# Side-chain recognition between a minibinder and biotin carboxyl carrier protein

The target is the bacterial biotin carboxyl carrier protein of acetyl-CoA carboxylase: MNLKIVKELLELIKNTDVVEIEWTPERIHIIRAAGQPDRTAARSREQEKSRAVQAEKPTVTVTSPLVGTFYRSASPETQPFVQVGDRVKKDQVLCVIEAMKLMNEIESQIDGVVTAILKQDGERVGYGDQLFIIEEL

The starting design is a helical minibinder of 89 residues: SRHEMRSTARKLIKATKAGNLKDMFKYIRKLVRVLKRIVKKENIYQPVLQEVKQQQYDLFMIKKDGADPKKLKKLYDKMIELLELVAKL

The predicted pose of the binder on its target:
């Protein structure tokens, strides 16, 4: 790691809402402050920073196209559509965003593997919020 | 295909009459997917798709909110009425 680059990054984020930097040989992932959504958001999830280290393949972040409520399953009584580690195909349903009295299915744009699920069942989400990270095969 | 639409509708009617919520969610979701494919080819089915999607939402919400038995029966009756029409299309 070049110490000069690290120092410059730290100074850039000092006065920002960045709360986490994910650092891997392949990429740098900067996460903004959880305080935008809620002060409790930092407690409940966890971040698996090391899992993608060996994967040098492209990843796609699936984002919410609308404001609503995130659900991981088709119904309160059924299993989630996907779990971390699942292989998914293009157009495979990953979750539902409930909004405006509709159940909006969010599909994978690629064939790949789910490497992260970034929202909890029942969590409110905003336009552009990150939902999944999928590693392309 | 319309054959798959009719078959799925009949399975959903059966699940609804049995009160089998897991099967109801399974088949209404499948019916929405089949109808989306049909509407791409035949726009005349758009009102059917819209109503099935509304009933999917109502089913999800009534179960999430801890359904009043009267409201649940009303929804089931409404679903069966629509689906019997769909099964004949």

The site combines strands and loops. The target's strands present Y71 and, around a turn at K101, the hydrophobic L102 and M103 and the acidic E98 and E105. A neighboring loop contributes A74, S75, P76, E77 and F81. The binder lays its second and third helices across this surface.

None of these binders has been made or tested; all structures and binding effects are predictions. Each trial applies one or more swaps to the parent sequence, meaning the best design up to that point.

## The middle of the site and its periphery

In trial 1, F60->V confers diminished predicted binding, judged against the parent sequence. On helix 3, the binder's F60 rests against target Y71, A74, S75, P76 and M103, spanning loop and strands. The valine variant cannot be placed reliably on the target, perhaps because so short a side chain fails to bridge those surfaces.

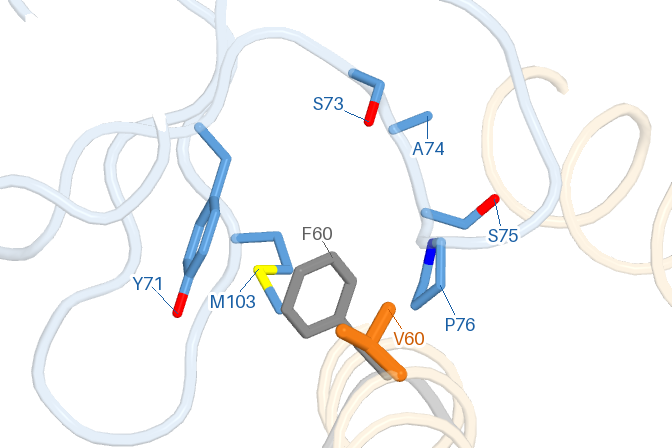
F60->V beside target Y71, S73, A74, S75, P76 and M103, with the old side chain gray, the new one orange and target residues blue. Throughout, dashed lines are the polar contacts of just the one model drawn; the discussion ignores those that don't recur across predictions.

For trial 2, the calculations indicate that F60->L disfavors complex formation. Again no dependable binding geometry emerges. Leucine is hydrophobic and larger than valine, so the two results suggest that this spot prefers the broad, flat face of an aromatic ring. F60 stays.

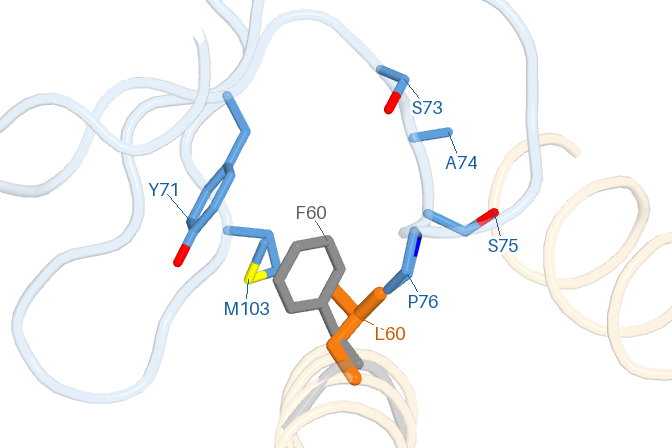
F60->L, with the variant overlaid on the parent's pose, among target Y71, S73, A74, S75, P76 and M103.

In trial 3, K64->R leaves the binder's modelled hold about as it was. The lysine, a helical turn beyond F60, lies against target Y71. Arginine keeps that contact, reaches target P76 and forms a salt bridge with target D121. The added contacts bring no evident benefit, and the swap is not kept.

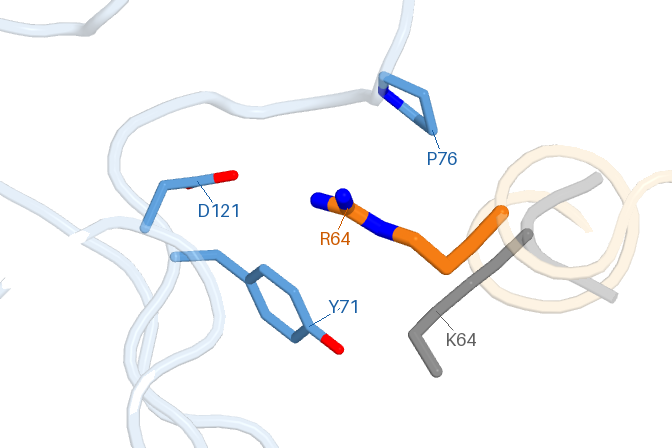
K64->R with target Y71, P76 and D121.

The K17->R swap of trial 4 is essentially neutral with respect to predicted affinity. Position 17 lies on binder helix 1, where neither side chain engages the target consistently. Elsewhere, binder F25 loses touch with target P76 at no apparent cost. The parent sequence is unchanged.

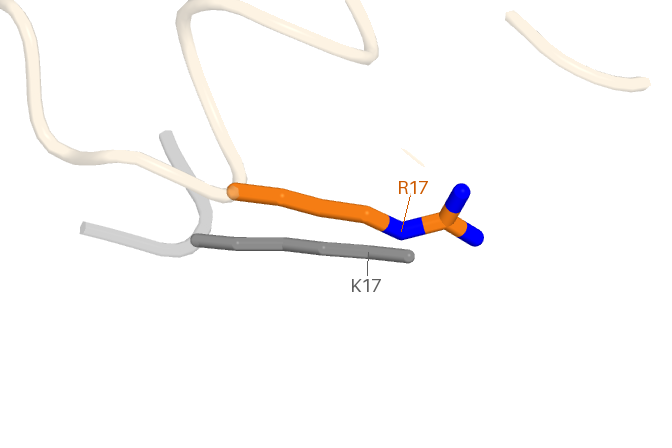
K17->R, with no target residue near enough to be drawn.

## Along helix 3 and across to the loop

In trial 5, K53->Q confers greatly improved predicted binding over the parent sequence. The lysine has no lasting partner, whereas glutamine settles against target L102. The binder shifts, and its F25 parts from target P76. A neutral amide may be easier to seat beside a leucine than a charged amine, particularly with the target's positive K101 nearby. Q53 is carried forward.

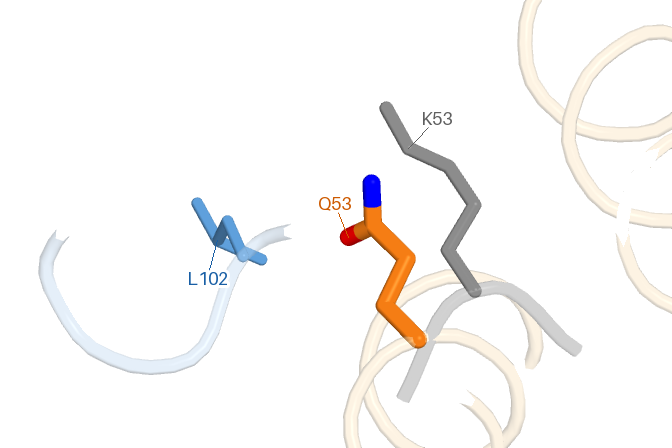
K53->Q next to target L102.

For trial 6, the calculations indicate that Y57->R, F60->L and K64->E together strongly disfavor complex formation. In the parent sequence, Y57 leans on target E98 and K101, F60 spans the middle of the site, and K64 meets target Y71. The variant finds no reliable placement. F60->L is already unfavorable alone in trial 2, but each swap's share here is unknown, and none is retained.

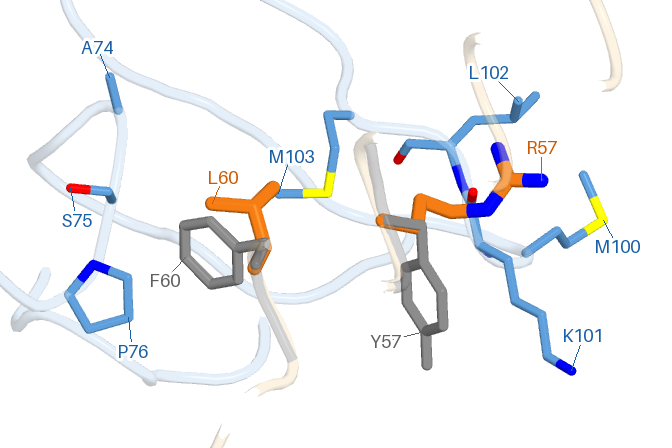
F60->L and Y57->R, overlaid on the parent's pose, with target A74 to P76 and M100 to M103.

In trial 7, L21->E, Q53->F and K63->H leave the modelled hold looser. Binder L21, on helix 2, only grazes target E77, and glutamate there brings two negative charges together. Histidine at 63 keeps the lysine's contact with target P76 but loses its salt bridge to E77, while phenylalanine at 53 still meets target L102. Poorer charge pairing around E77 is a plausible cause, though no swap is isolated. The set is dropped.

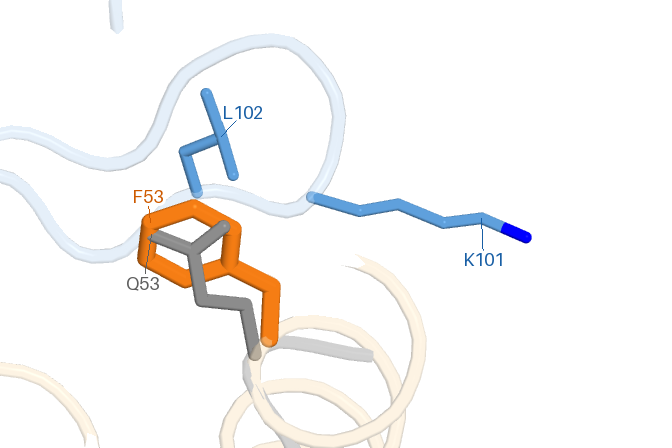
Q53->F beside target K101 and L102.

## Helix 2 opposite target E105

The R29->H swap of trial 8 sharply reduces predicted affinity. Binder R29 lies along target A74 and F81 and forms a salt bridge with target E105. Histidine touches A74 and hydrogen-bonds to E105, and binder F25 also reaches A74, but the F81 contact and the salt bridge are gone. A shorter, mostly neutral ring seems a poor substitute for a long cation.

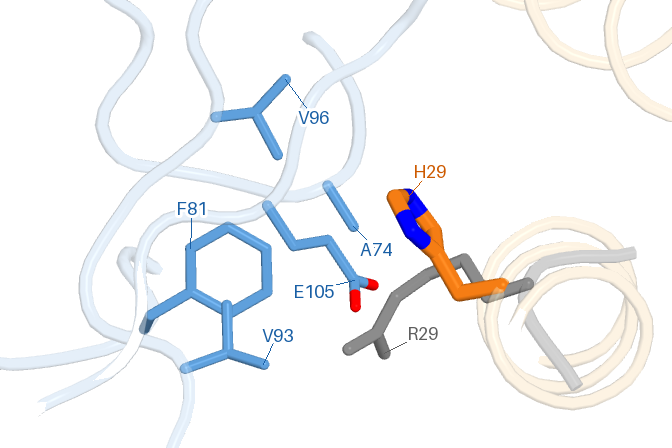
R29->H among target A74, F81, V93, V96 and E105.

In trial 9, R29->I confers greatly diminished predicted binding, judged against the same parent sequence. Isoleucine merely brushes target A74 and E105, and the binder moves, bringing its K63 against target E77. Both replacements suggest that position 29 needs reach and positive charge together. R29 stays.

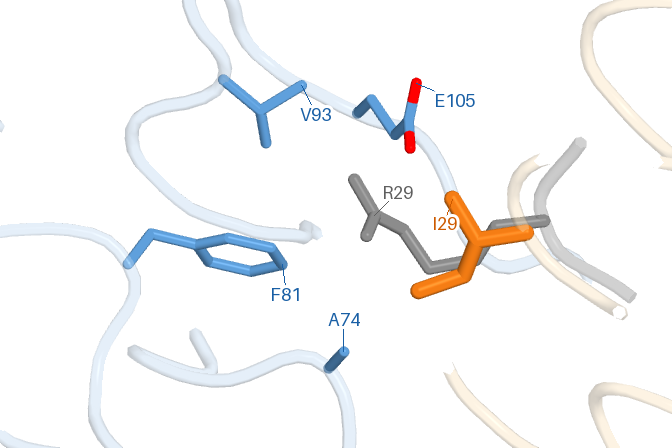
R29->I among target A74, F81, V93 and E105.

## The edges of the site

For trial 10, the calculations indicate that K64->M disfavors complex formation. The binder repositions, and methionine meets target P76 in place of Y71. Since arginine is tolerated here and the similarly long methionine is not, a positive, water-compatible tip may matter. K64 is retained.

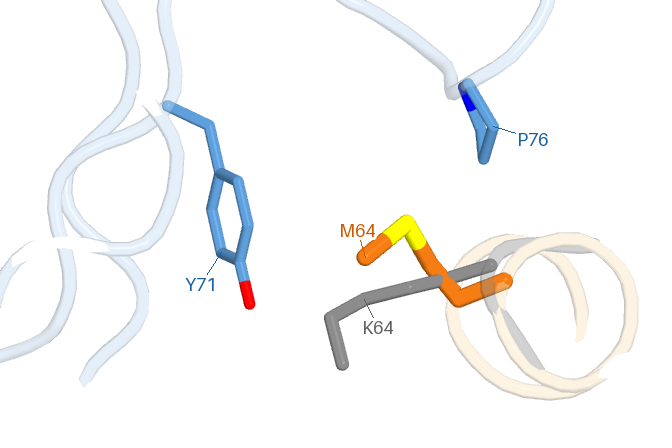
K64->M with target Y71 and P76.

In trial 11, Q53->V leaves the modelled hold much looser. Glutamine rests on target L102, but valine only skims K101 and L102, and the binder's placement changes. Removing the original lysine's charge is therefore unlikely to be the whole advantage of glutamine; length probably counts too. Q53 stays.

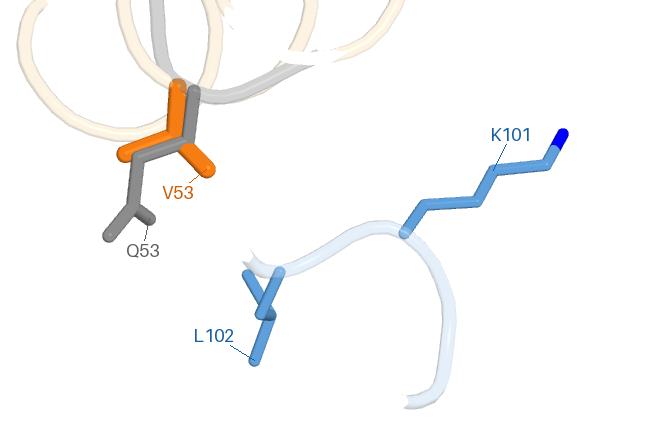
Q53->V beside target K101 and L102.

The L21->P swap of trial 12 enhances predicted affinity. Proline fits against target E77, where leucine makes only glancing contact. Position 21 lies at the start of helix 2, and a helix's first turn can accept proline without sacrificing a helical hydrogen bond. The compact, rigid ring may thus improve the fit at little cost. P21 enters the parent sequence.

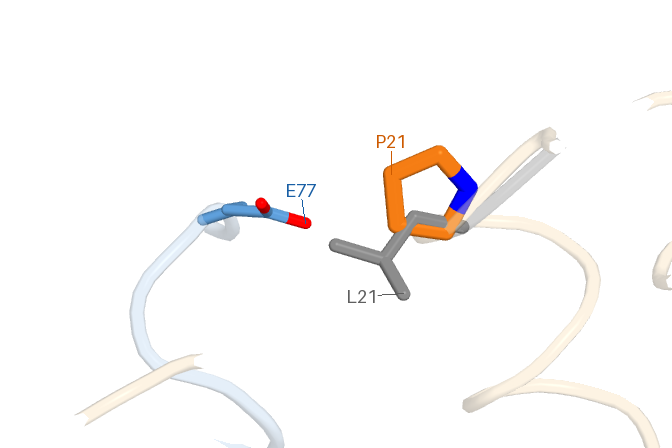
L21->P next to target E77.

## The target loop and the adjoining strand

In trial 13, F25->Y, K63->L and K64->M confer greatly diminished predicted binding against the new parent sequence. The ring at 25 moves from target S75 to A74. Leucine at 63 keeps target P76 but loses both contact and salt bridge with E77, while methionine at 64 touches target Y71 and P76, as the lysine now does. Binder R29 also loses target A74, and F60 loses P76. The damage may be spread across these changes, and all the swaps are discarded.

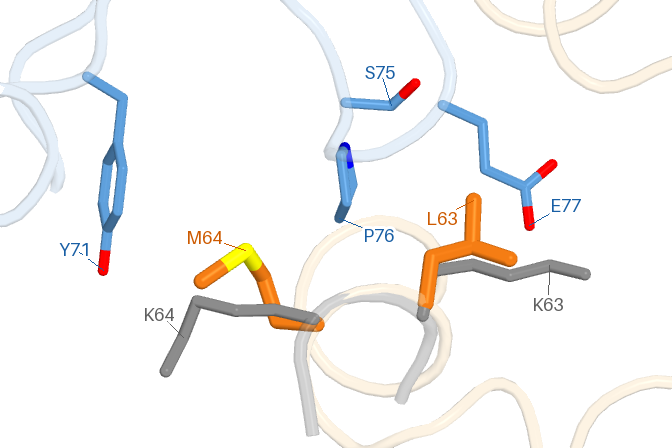
K63->L and K64->M with target Y71, S75, P76 and E77.

For trial 14, the calculations indicate that F25->P, Q56->E and K64->R strongly disfavor complex formation. Proline at 25 touches target A74 as well as S75, glutamate at 56 keeps target M103, and arginine at 64 keeps target Y71 but not P76. As the binder shifts, its R29 trades packing against target F81 for E105, and its R33 gains a salt bridge to E105. Proline deeper in a helix may distort it, although this trial cannot single out that swap. The parent sequence stands.

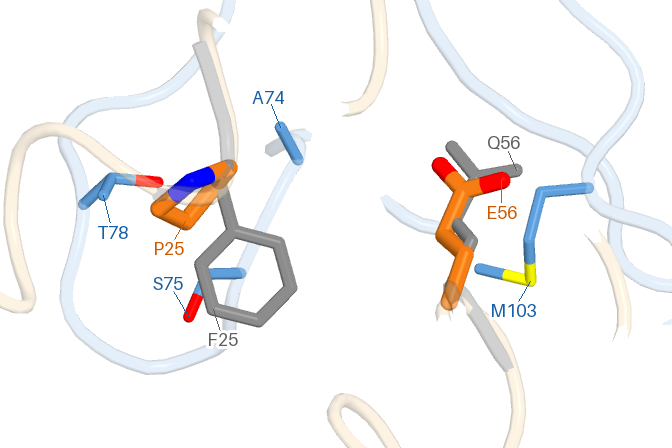
F25->P and Q56->E, with the old binder overlaid on the new pose, beside target A74, S75, T78 and M103.

In trial 15, Q56->K leaves the modelled hold much looser. Lysine preserves the glutamine's contact with target M103 and adds a salt bridge to target E105, so the contacts do not explain the loss. One possibility is that another cation near binder R29 costs more in repulsion and lost hydration than it returns. Q56 stays.

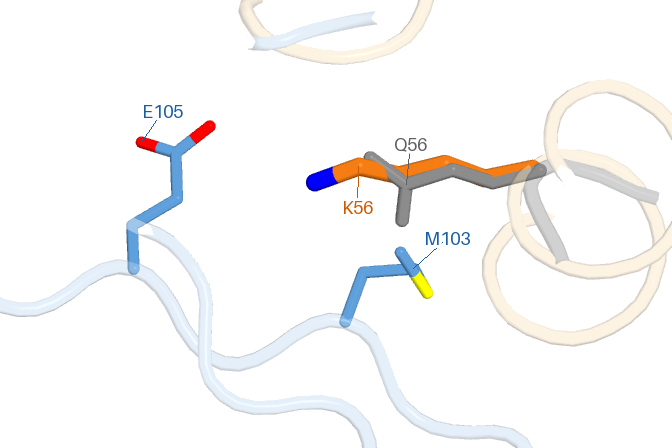
Q56->K with target M103 and E105.

The P21->R, Y45->F and K63->V swaps of trial 16 together enhance predicted affinity. Where proline rests against target E77, arginine forms a salt bridge. Valine at 63 gives up the lysine's bridge to E77 but remains against target P76 and E77. Position 45, on helix 3, has no persistent target contact before or after. The charge pairing thus passes from helix 3 to helix 2, which may underlie the gain, but credit belongs to the set. All three swaps are kept.

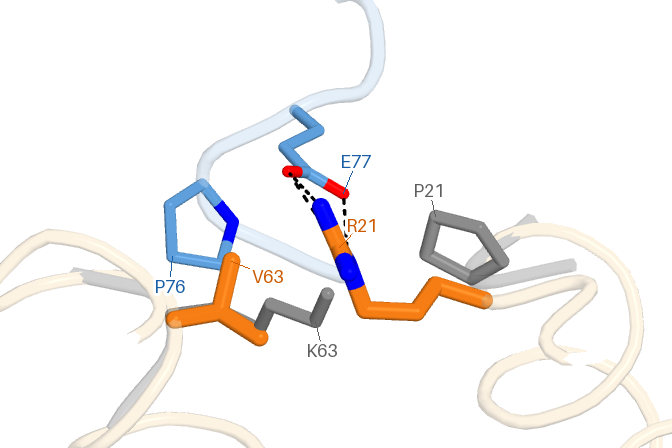
K63->V and P21->R with target P76 and E77.

## The interface as a whole

The best design overall is that of trial 16: SRHEMRSTARKLIKATKAGNRKDMFKYIRKLVRVLKRIVKKENIFQPVLQEVQQQQYDLFMIVKDGADPKKLKKLYDKMIELLELVAKL

It differs from the start by L21->R, Y45->F, K53->Q and K63->V. It is predicted to bind far better, and its interface is modelled with confidence.

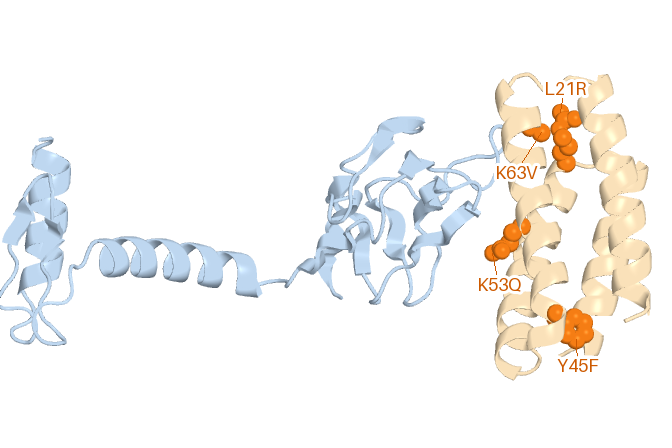
The final complex, with the target pale blue, the binder pale orange and side chains that differ from the start as orange spheres.

The predictions favor a binder built on an aromatic F60 between the target's loop and strands, a long, positive R29 reaching target F81 and E105, and neutral glutamines at 53 and 56 against target L102 and M103. Lysine or arginine suits position 64, beside target Y71. Target E77 appears to prefer a positive partner, supplied in the best design by R21, with V63 alongside. Binder F25, R33, Y57 and M61 complete the interface, though none is varied alone.

The predictions disfavor smaller aliphatic residues at 60, histidine or isoleucine at 29, lysine or valine at 53, lysine at 56 and methionine at 64. Combined swaps also caution, less firmly, against an acid facing target E77 and a proline at binder position 25. An added salt bridge does not by itself ensure tighter predicted binding.